Fitting a nanobody to a stress-response A/B barrel protein

A surface that mixes polar groups with small nonpolar patches poses an awkward chemical problem: a binder must match its shape while compensating for the water it displaces. The helices, strands and loops of this target, a stress-response A/B barrel domain-containing protein from Kickxellaceae, offered such a surface. All structures and binding outcomes here were computed rather than measured.

Target sequence: MSAAAKPFVHIVLLAVKPSAPAALVAEVERELNALAQHIPCVLSARCGRTVTQRGRQYTHGLVVELQARDQLQAYADHPAHQAVLAKIAQITGEPSLAIDF

Starting nanobody: EVQVVESGGGLVQPGGSLRLSCAASGFSLSRPGSKVAWYRQAPGNQHERVAIITKDGSTLYRDSVKGRFTISRDNAKNTGYLQMNSLKSEDTAVYYCATIWVGSGGPGERIEYWGQGTQVTVSS

The predicted pose of the binder on its target:
Amino acid sequence: MSAAAKPFVHIVLLAVKPSAPAALVAEVERELNALAQHIPCVLSARCGRTVTQRGRQYTHGLVVELQARDQLQAYADHPAHQAVLAKIAQITGEPSLAIDF
Amino acid sequence: EVQVVESGGGLVQPGGSLRLSCAASGFSLSRPGSKVAWYRQAPGNQHERVAIITKDGSTLYRDSVKGRFTISRDNAKNTGYLQMNSLKSEDTAVYYCATIWVGSGGPGERIEYWGQGTQVTVSS
Repeated sequence: MSAAAKPFVHIVLLAVKPSAPAALVAEVERELNALAQHIPCVLSARCGRTVTQRGRQYTHGLVVELQARDQLQAYADHPAHQAVLAKIAQITGEPSLAIDF
Repeated sequence: EVQVVESGGGLVQPGGSLRLSCAASGFSLSRPGSKVAWYRQAPGNQHERVAIITKDGSTLYRDSVKGRFTISRDNAKNTGYLQMNSLKSEDTAVYYCATIWVGSGGPGERIEYWGQGTQVTVSS
């Protein structure tokens, strides 16, 4: 019965600075991989480092599935997302790239 | 075998109340990352989200039901609930419970189980 309830997919590419503290990068990775535990509209989330050289400046990918398209703002405003976003700002030097579908 | 079974639907007058239950079996709602979600579908329409609750109790509601509906869960009874107050004719729909959790393959592996639905009719 979920054929009409396709999840909304939010993909983000992160450009983590080479100078970023490894412990902080690892903490961000853990928190991004745990988003589904804390944010109601996040049905799944996975963060990983690139294993190829095809990502240009981007070092990490994040794939998030949300319950519905109209929940992007609720996701963005959630305290767990805002907390990890503040840490992401410390380890990146340029804007992330996002694609949604 | 994993099952999700909704109950508690029925016919009610505008302004009335109903409490829906979502009984899960074959898995535990106590698992980290588990969620209970309610969707509804009126004839001729697509499913729409109604409410969702995390294991920790964080909730999100469709705007049109905020203040009238309350989602909850009792992990010891392996059951989710939707308390529906101040019901309106526009709330008439089949209500579906979905349980969502992270599979054993780790982050990103999403497992969903859905019930067969329970009819809610609000009519004067």

Numbering runs sequentially along each chain and follows no antibody scheme. Initially, the nanobody's first binding loop, CDR1, reached the target's backbone, CDR2 gathered around target P40, and CDR3 lay against target N33 and the strand from L43 to A45. Each step mutated the running best, and only predicted improvements were carried forward.

The first step changed I to Y at position 52 in CDR2, and the predicted effect on affinity was severely detrimental. Isoleucine had rested against target P40 and Q67, whereas the variant could not be placed reliably. The larger aromatic ring probably did not fit.

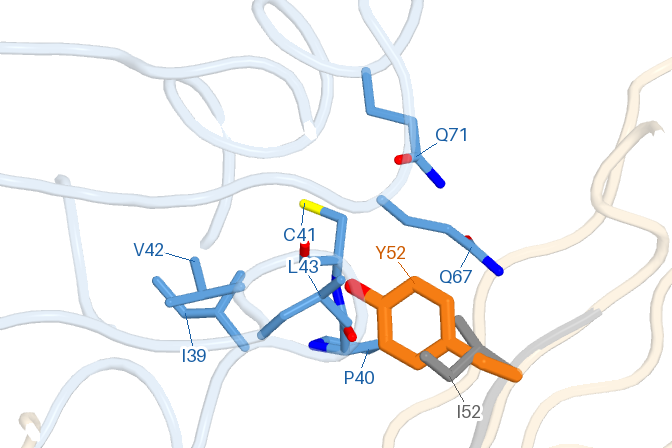
I to Y at position 52, overlaid on the earlier pose, with the old side chain gray, the new one orange and target residues including P40 and Q67 blue. Dashes in these pictures mark polar contacts in a single prediction; the description keeps to bonds found in a majority of the models.

Next came K to R at position 35 in CDR1 with G to S at position 103 in CDR3. Against the running best, predicted binding was about equivalent. Lysine had hydrogen-bonded to the backbone of target A36 and V42, and arginine also reached that of I39 and P40. Serine grazed target N33 and Q37, where glycine had made no steady contact. The pose shifted, and binder R49 lost its salt bridge to target D70, so gains and losses may have cancelled.

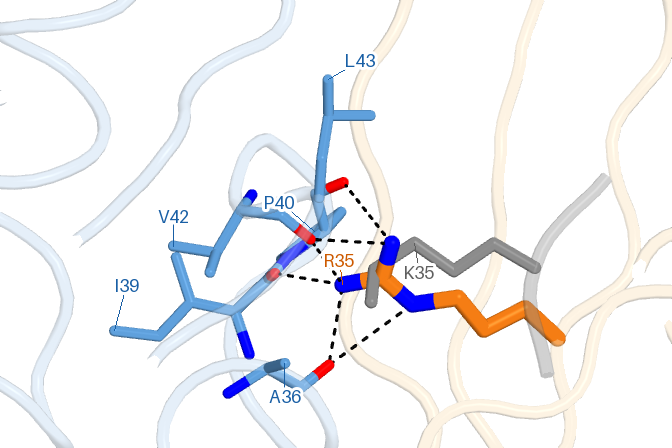
K to R at position 35, beside target A36, I39, P40 and V42.

The variant with L to D at position 60 in CDR2 showed a gain in predicted affinity. Leucine had lain against target P40, C41, Q71 and A74; aspartate kept the P40 contact and hydrogen-bonded to Q71. In the shifted pose, binder K35 added bonds to the backbone of target I39 and P40. These polar contacts may have outweighed the lost packing, and the variant became the running best.

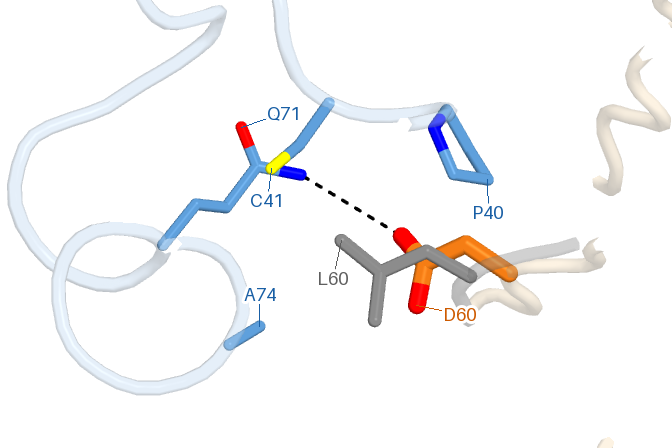
L to D at position 60, beside target P40, C41, Q71 and A74.

The modelled effect of S to R at position 104 in CDR3 was a large reduction in binding. Serine had only brushed target N33, A34 and Q37, yet arginine left no dependable pose. A long, positive side chain apparently suited that helix poorly.

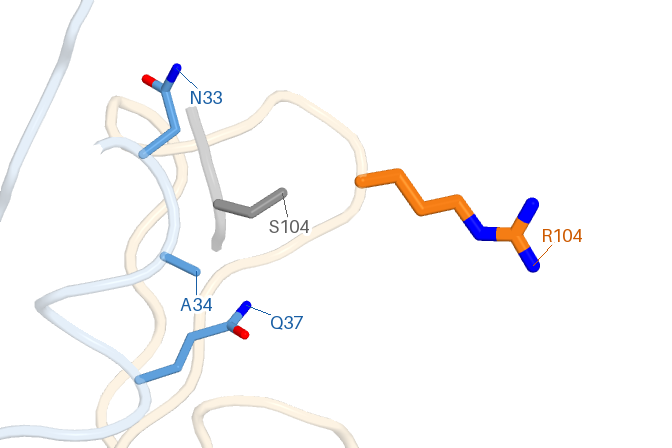
S to R at position 104, overlaid on the earlier pose near target N33, A34 and Q37.

Changing P to I at position 32 in CDR1 was predicted to be highly detrimental. Proline had made only glancing contact with target Q37, so contacts alone did not explain why the variant lacked a reliable pose. The mutation may have altered the loop's shape.

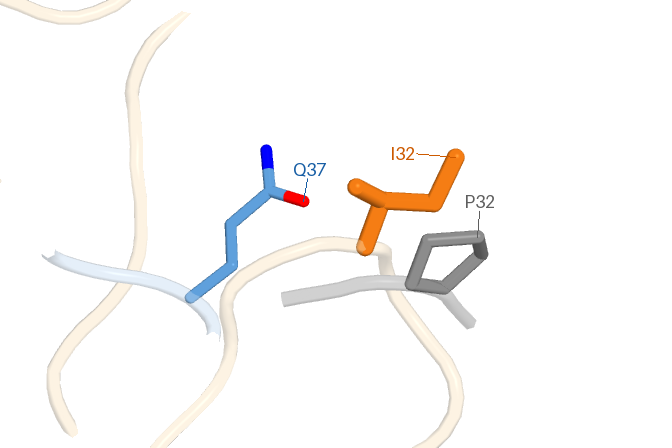
P to I at position 32, near target Q37.

With K to I at position 35 and G to E at position 106 in CDR3, predicted binding was far weaker than for the running best. No trustworthy pose emerged. Isoleucine's side chain could not supply lysine's hydrogen bonds to the target backbone, while glutamate added bulk and charge where glycine had skimmed target N33, A45 and R46. Either could have been responsible.

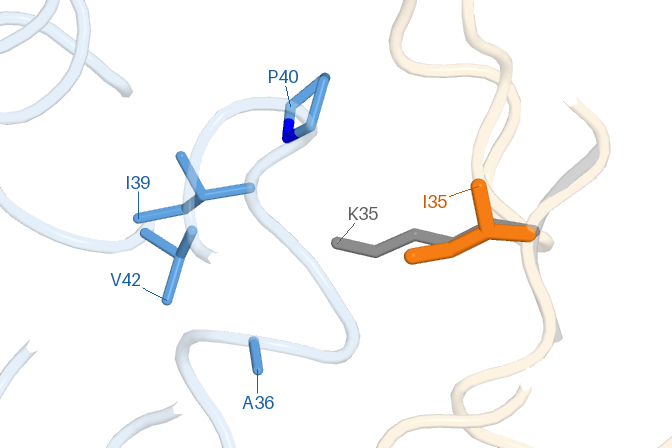
K to I at position 35, overlaid on the earlier pose near target A36, I39, P40 and V42.

Pairing G to N at position 33 in CDR1 with S to R at position 58 in CDR2 brought a large loss in computed affinity. Glycine had grazed target Q37, and serine had sat against target P40 while hydrogen-bonding to H78. The variant's placement was uncertain. Both positions may have needed small residues, but their effects were not separated.

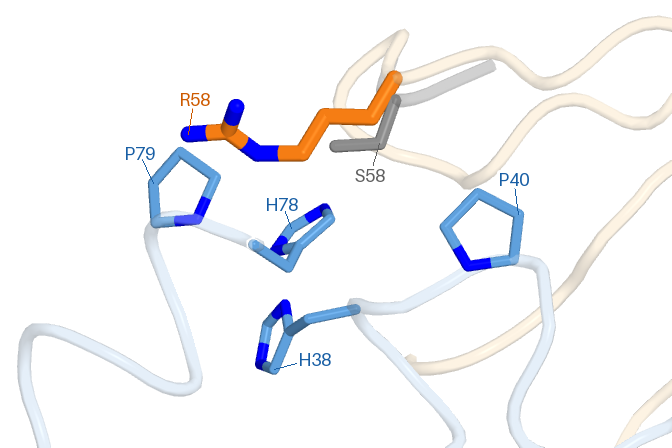
S to R at position 58, overlaid on the earlier pose near target H38, P40 and H78.

Judged against the running best, I to E at position 111 in CDR3 was an improvement in predicted binding. Neither residue touched the target steadily, so the benefit was presumably indirect. In the binder's framework, Y39 regained a hydrogen bond to target Q67, Y96 settled against target M1, and W114 bonded to the M1 backbone. E111 joined D60 in the running best.

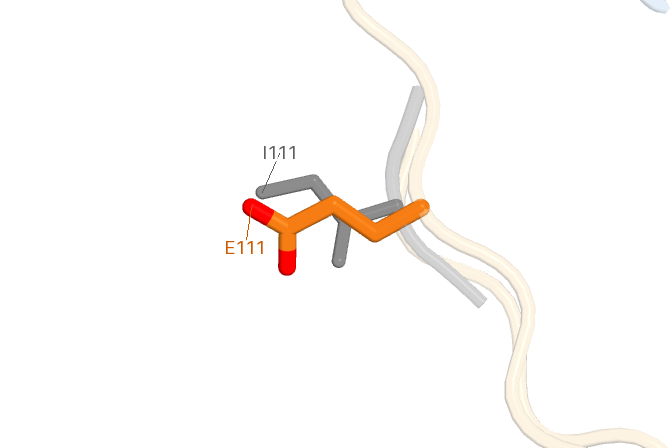
I to E at position 111, with no target residue close enough to draw.

The expected effect of R to Q at position 110 in CDR3 was strongly detrimental to affinity. Arginine had lain along target L43 and hydrogen-bonded to its backbone, whereas glutamine scarcely reached that residue. Binder K35 also lost its bond to target I39. Polarity alone seemed insufficient without arginine's length or charge.

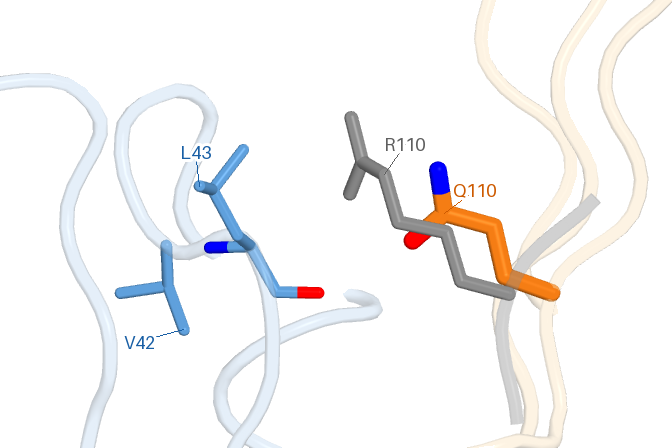
R to Q at position 110, beside target V42 and L43.

R to L at position 110 was modelled as binding far more weakly than the running best. Leucine offered a nonpolar surface but no side-chain donor for the backbone of target L43, and no convincing pose was found. Together, these substitutions suggested that the position needed both reach and hydrogen bonding.

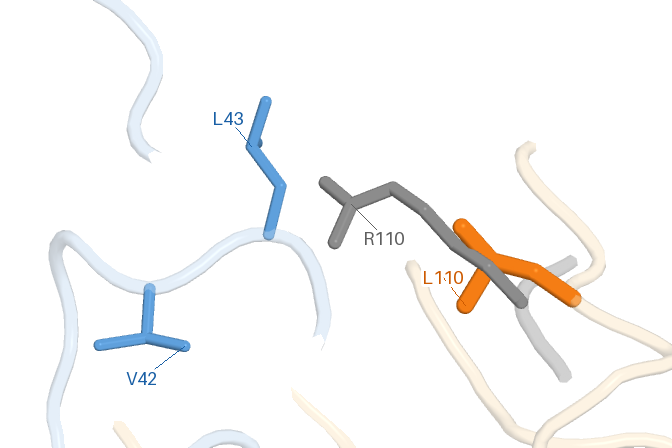
R to L at position 110, overlaid on the earlier pose near target V42 and L43.

The variant with E to L at position 112 in CDR3 showed a loss in predicted affinity. Glutamate had brushed target S2 and A3, while leucine made no lasting contact. Hydrogen bonds from binder Y39, H47 and W114 to target Q67, S2 and M1, respectively, disappeared. Glutamate may have helped align the framework with the target's N-terminus.

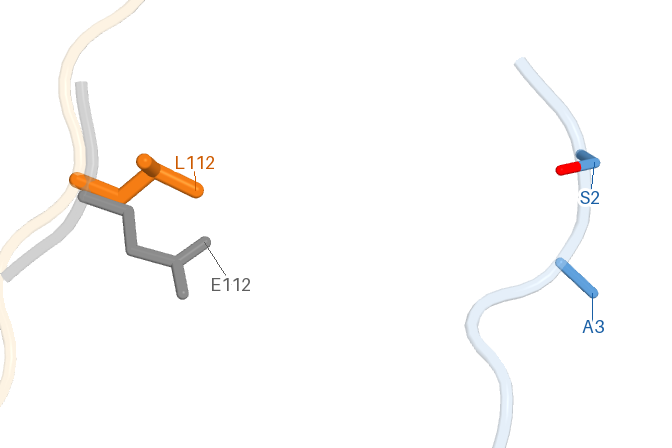
E to L at position 112, near target S2 and A3.

The joint effect of P to Q at position 32 and D to M at position 60 was an improvement in computed binding. Glutamine lightly touched target H38 as well as Q37. Aspartate by then contacted only target P40, whereas methionine covered P40, C41 and A74. Its flexible, nonpolar chain plausibly suited that patch, although neither mutation was tested alone. Both were carried forward.

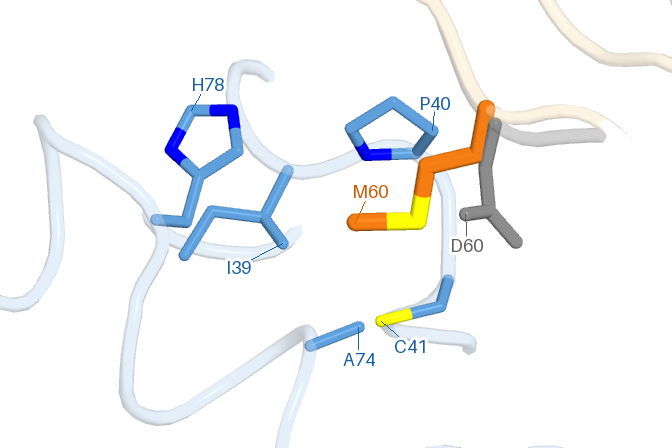
D to M at position 60, beside target P40, C41 and A74.

For S to V at position 104, essentially no effect on affinity was expected. Serine now rested against target N33, and valine extended the contact to A34. That extra nonpolar contact apparently added little, and serine stayed.

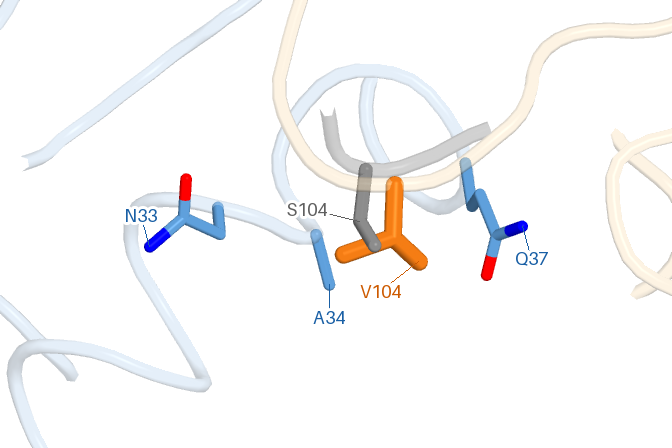
S to V at position 104, beside target N33, A34 and Q37.

Compared with the running best, G to A at position 33 gave much weaker predicted binding. Glycine's faint contact with target Q37 vanished, binder V102 lost its backbone hydrogen bond to Q37, and binder M60 parted from target A74. Such disruption from a methyl group suggested that the loop needed glycine's small size or backbone freedom.

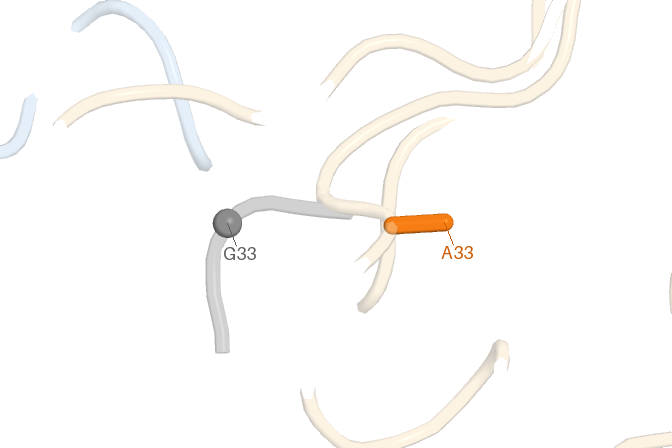
G to A at position 33, with the old binder overlaid on the new pose and no target residue close enough to draw.

The variant with K to W at position 35 suffered a large loss in predicted affinity. Lysine's bonds to the backbone of target A36, I39, P40 and V42 gave way to an unresolved pose. A rigid indole probably could not replace a compact ammonium group among the carbonyls at the helix's end.

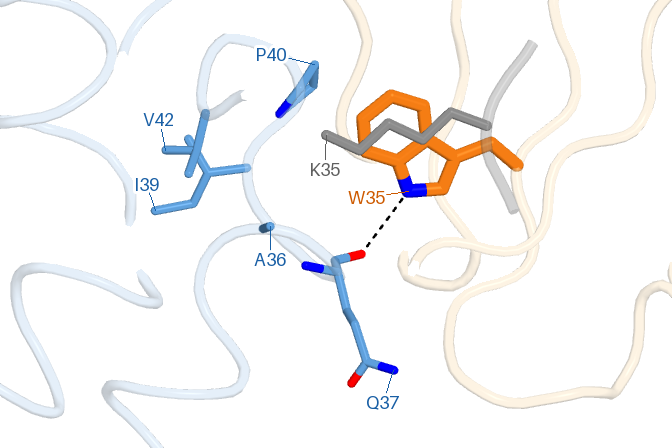
K to W at position 35, near target A36, I39, P40 and V42.

Together in CDR2, T to S at position 54 and D to N at position 56 produced a reduction in modelled binding. Threonine had pressed against target H38 and P40, which serine only skimmed. Aspartate's hydrogen bond to target H38 became an asparagine bond to that residue's backbone. The missing methyl group, the missing charge or both could have mattered.

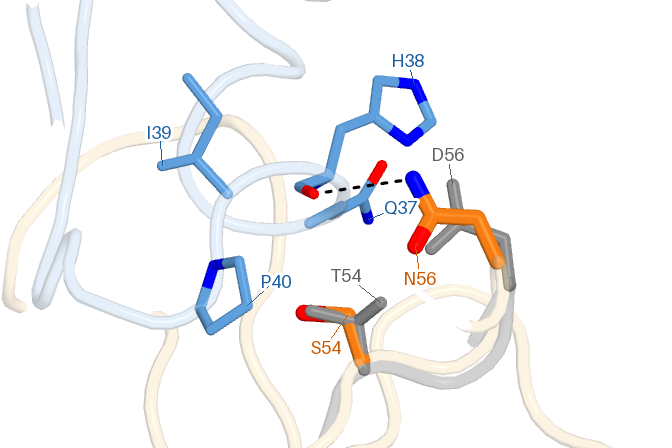
T to S at position 54 and D to N at position 56, beside target H38 and P40.

The predicted effect of K to F at position 35 was severely detrimental. Phenylalanine's ring could donate none of lysine's hydrogen bonds, and the variant had no credible placement. The target backbone here seemed to require a flexible, positive donor.

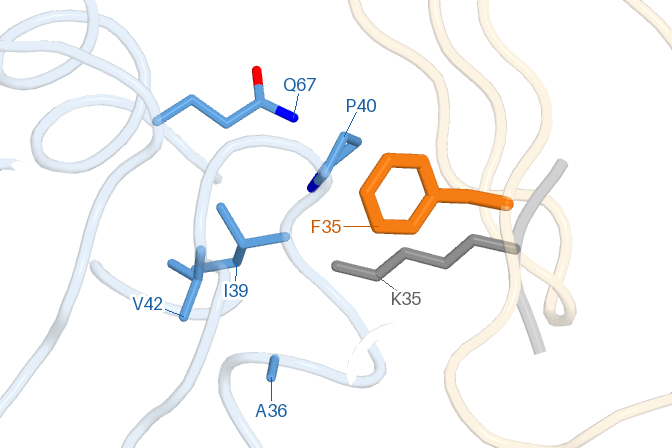
K to F at position 35, near target A36, I39, P40 and V42.

With S to L at position 104, predicted binding was roughly equivalent to that of the running best. Leucine traded serine's contact with target N33 for contacts with A34 and Q37. The exchange appeared even, and serine was retained.

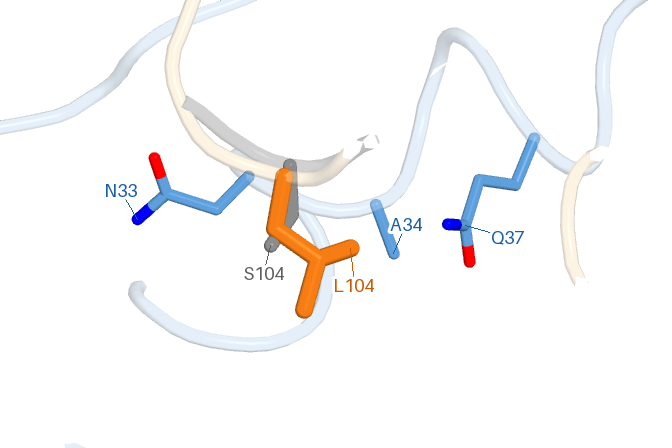
S to L at position 104, beside target N33, A34 and Q37.

Combining G to T at position 103 with S to R at position 104 gave a large loss in expected affinity. Glycine had grazed target N33, A36 and Q37; threonine grazed only Q37. Arginine exchanged serine's contact with target N33 for A34 and came close to target R30. Repulsion between these positive charges would fit arginine's earlier result here, though threonine may also have contributed.

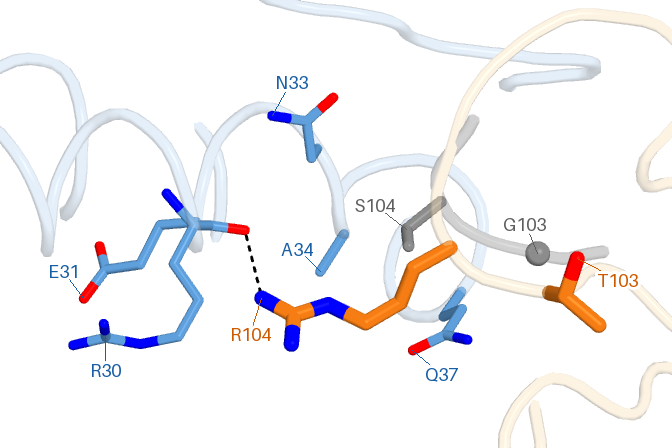
G to T at position 103 and S to R at position 104, near target R30, N33, A34 and Q37.

The best design overall carried P to Q at position 32, L to M at position 60 (by way of D) and I to E at position 111. It was predicted to bind far better than the starting nanobody, with a confidently modelled interface.

Final sequence: EVQVVESGGGLVQPGGSLRLSCAASGFSLSRQGSKVAWYRQAPGNQHERVAIITKDGSTMYRDSVKGRFTISRDNAKNTGYLQMNSLKSEDTAVYYCATIWVGSGGPGEREEYWGQGTQVTVSS

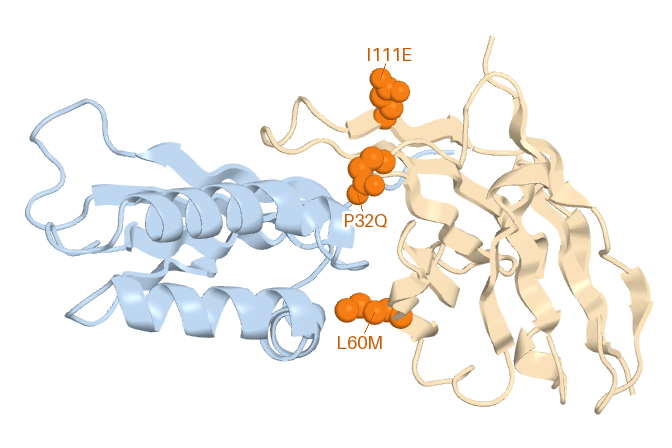
The final complex, with the target pale blue, the binder pale orange and side chains that differ from the start shown as orange spheres.

The predictions favored long, positive donors aimed at the target's backbone: lysine at binder position 35 for target A36, I39, P40 and V42, and arginine at 110 for target L43. Arginine also appeared tolerable at 35. Around target P40, they favored retaining binder I52, T54 and S58, with D56 bonding to target H38. At binder position 60, aspartate improved on leucine, and methionine did better still when accompanied by Q32. They also favored binder G33, E111 and E112, despite little direct contact, and an uncharged residue at 104. The binder changes they disfavored were aromatic or nonpolar residues at 35, glutamine or leucine at 110, tyrosine at 52, isoleucine at 32, added bulk at 33, and arginine at 104 near target R30.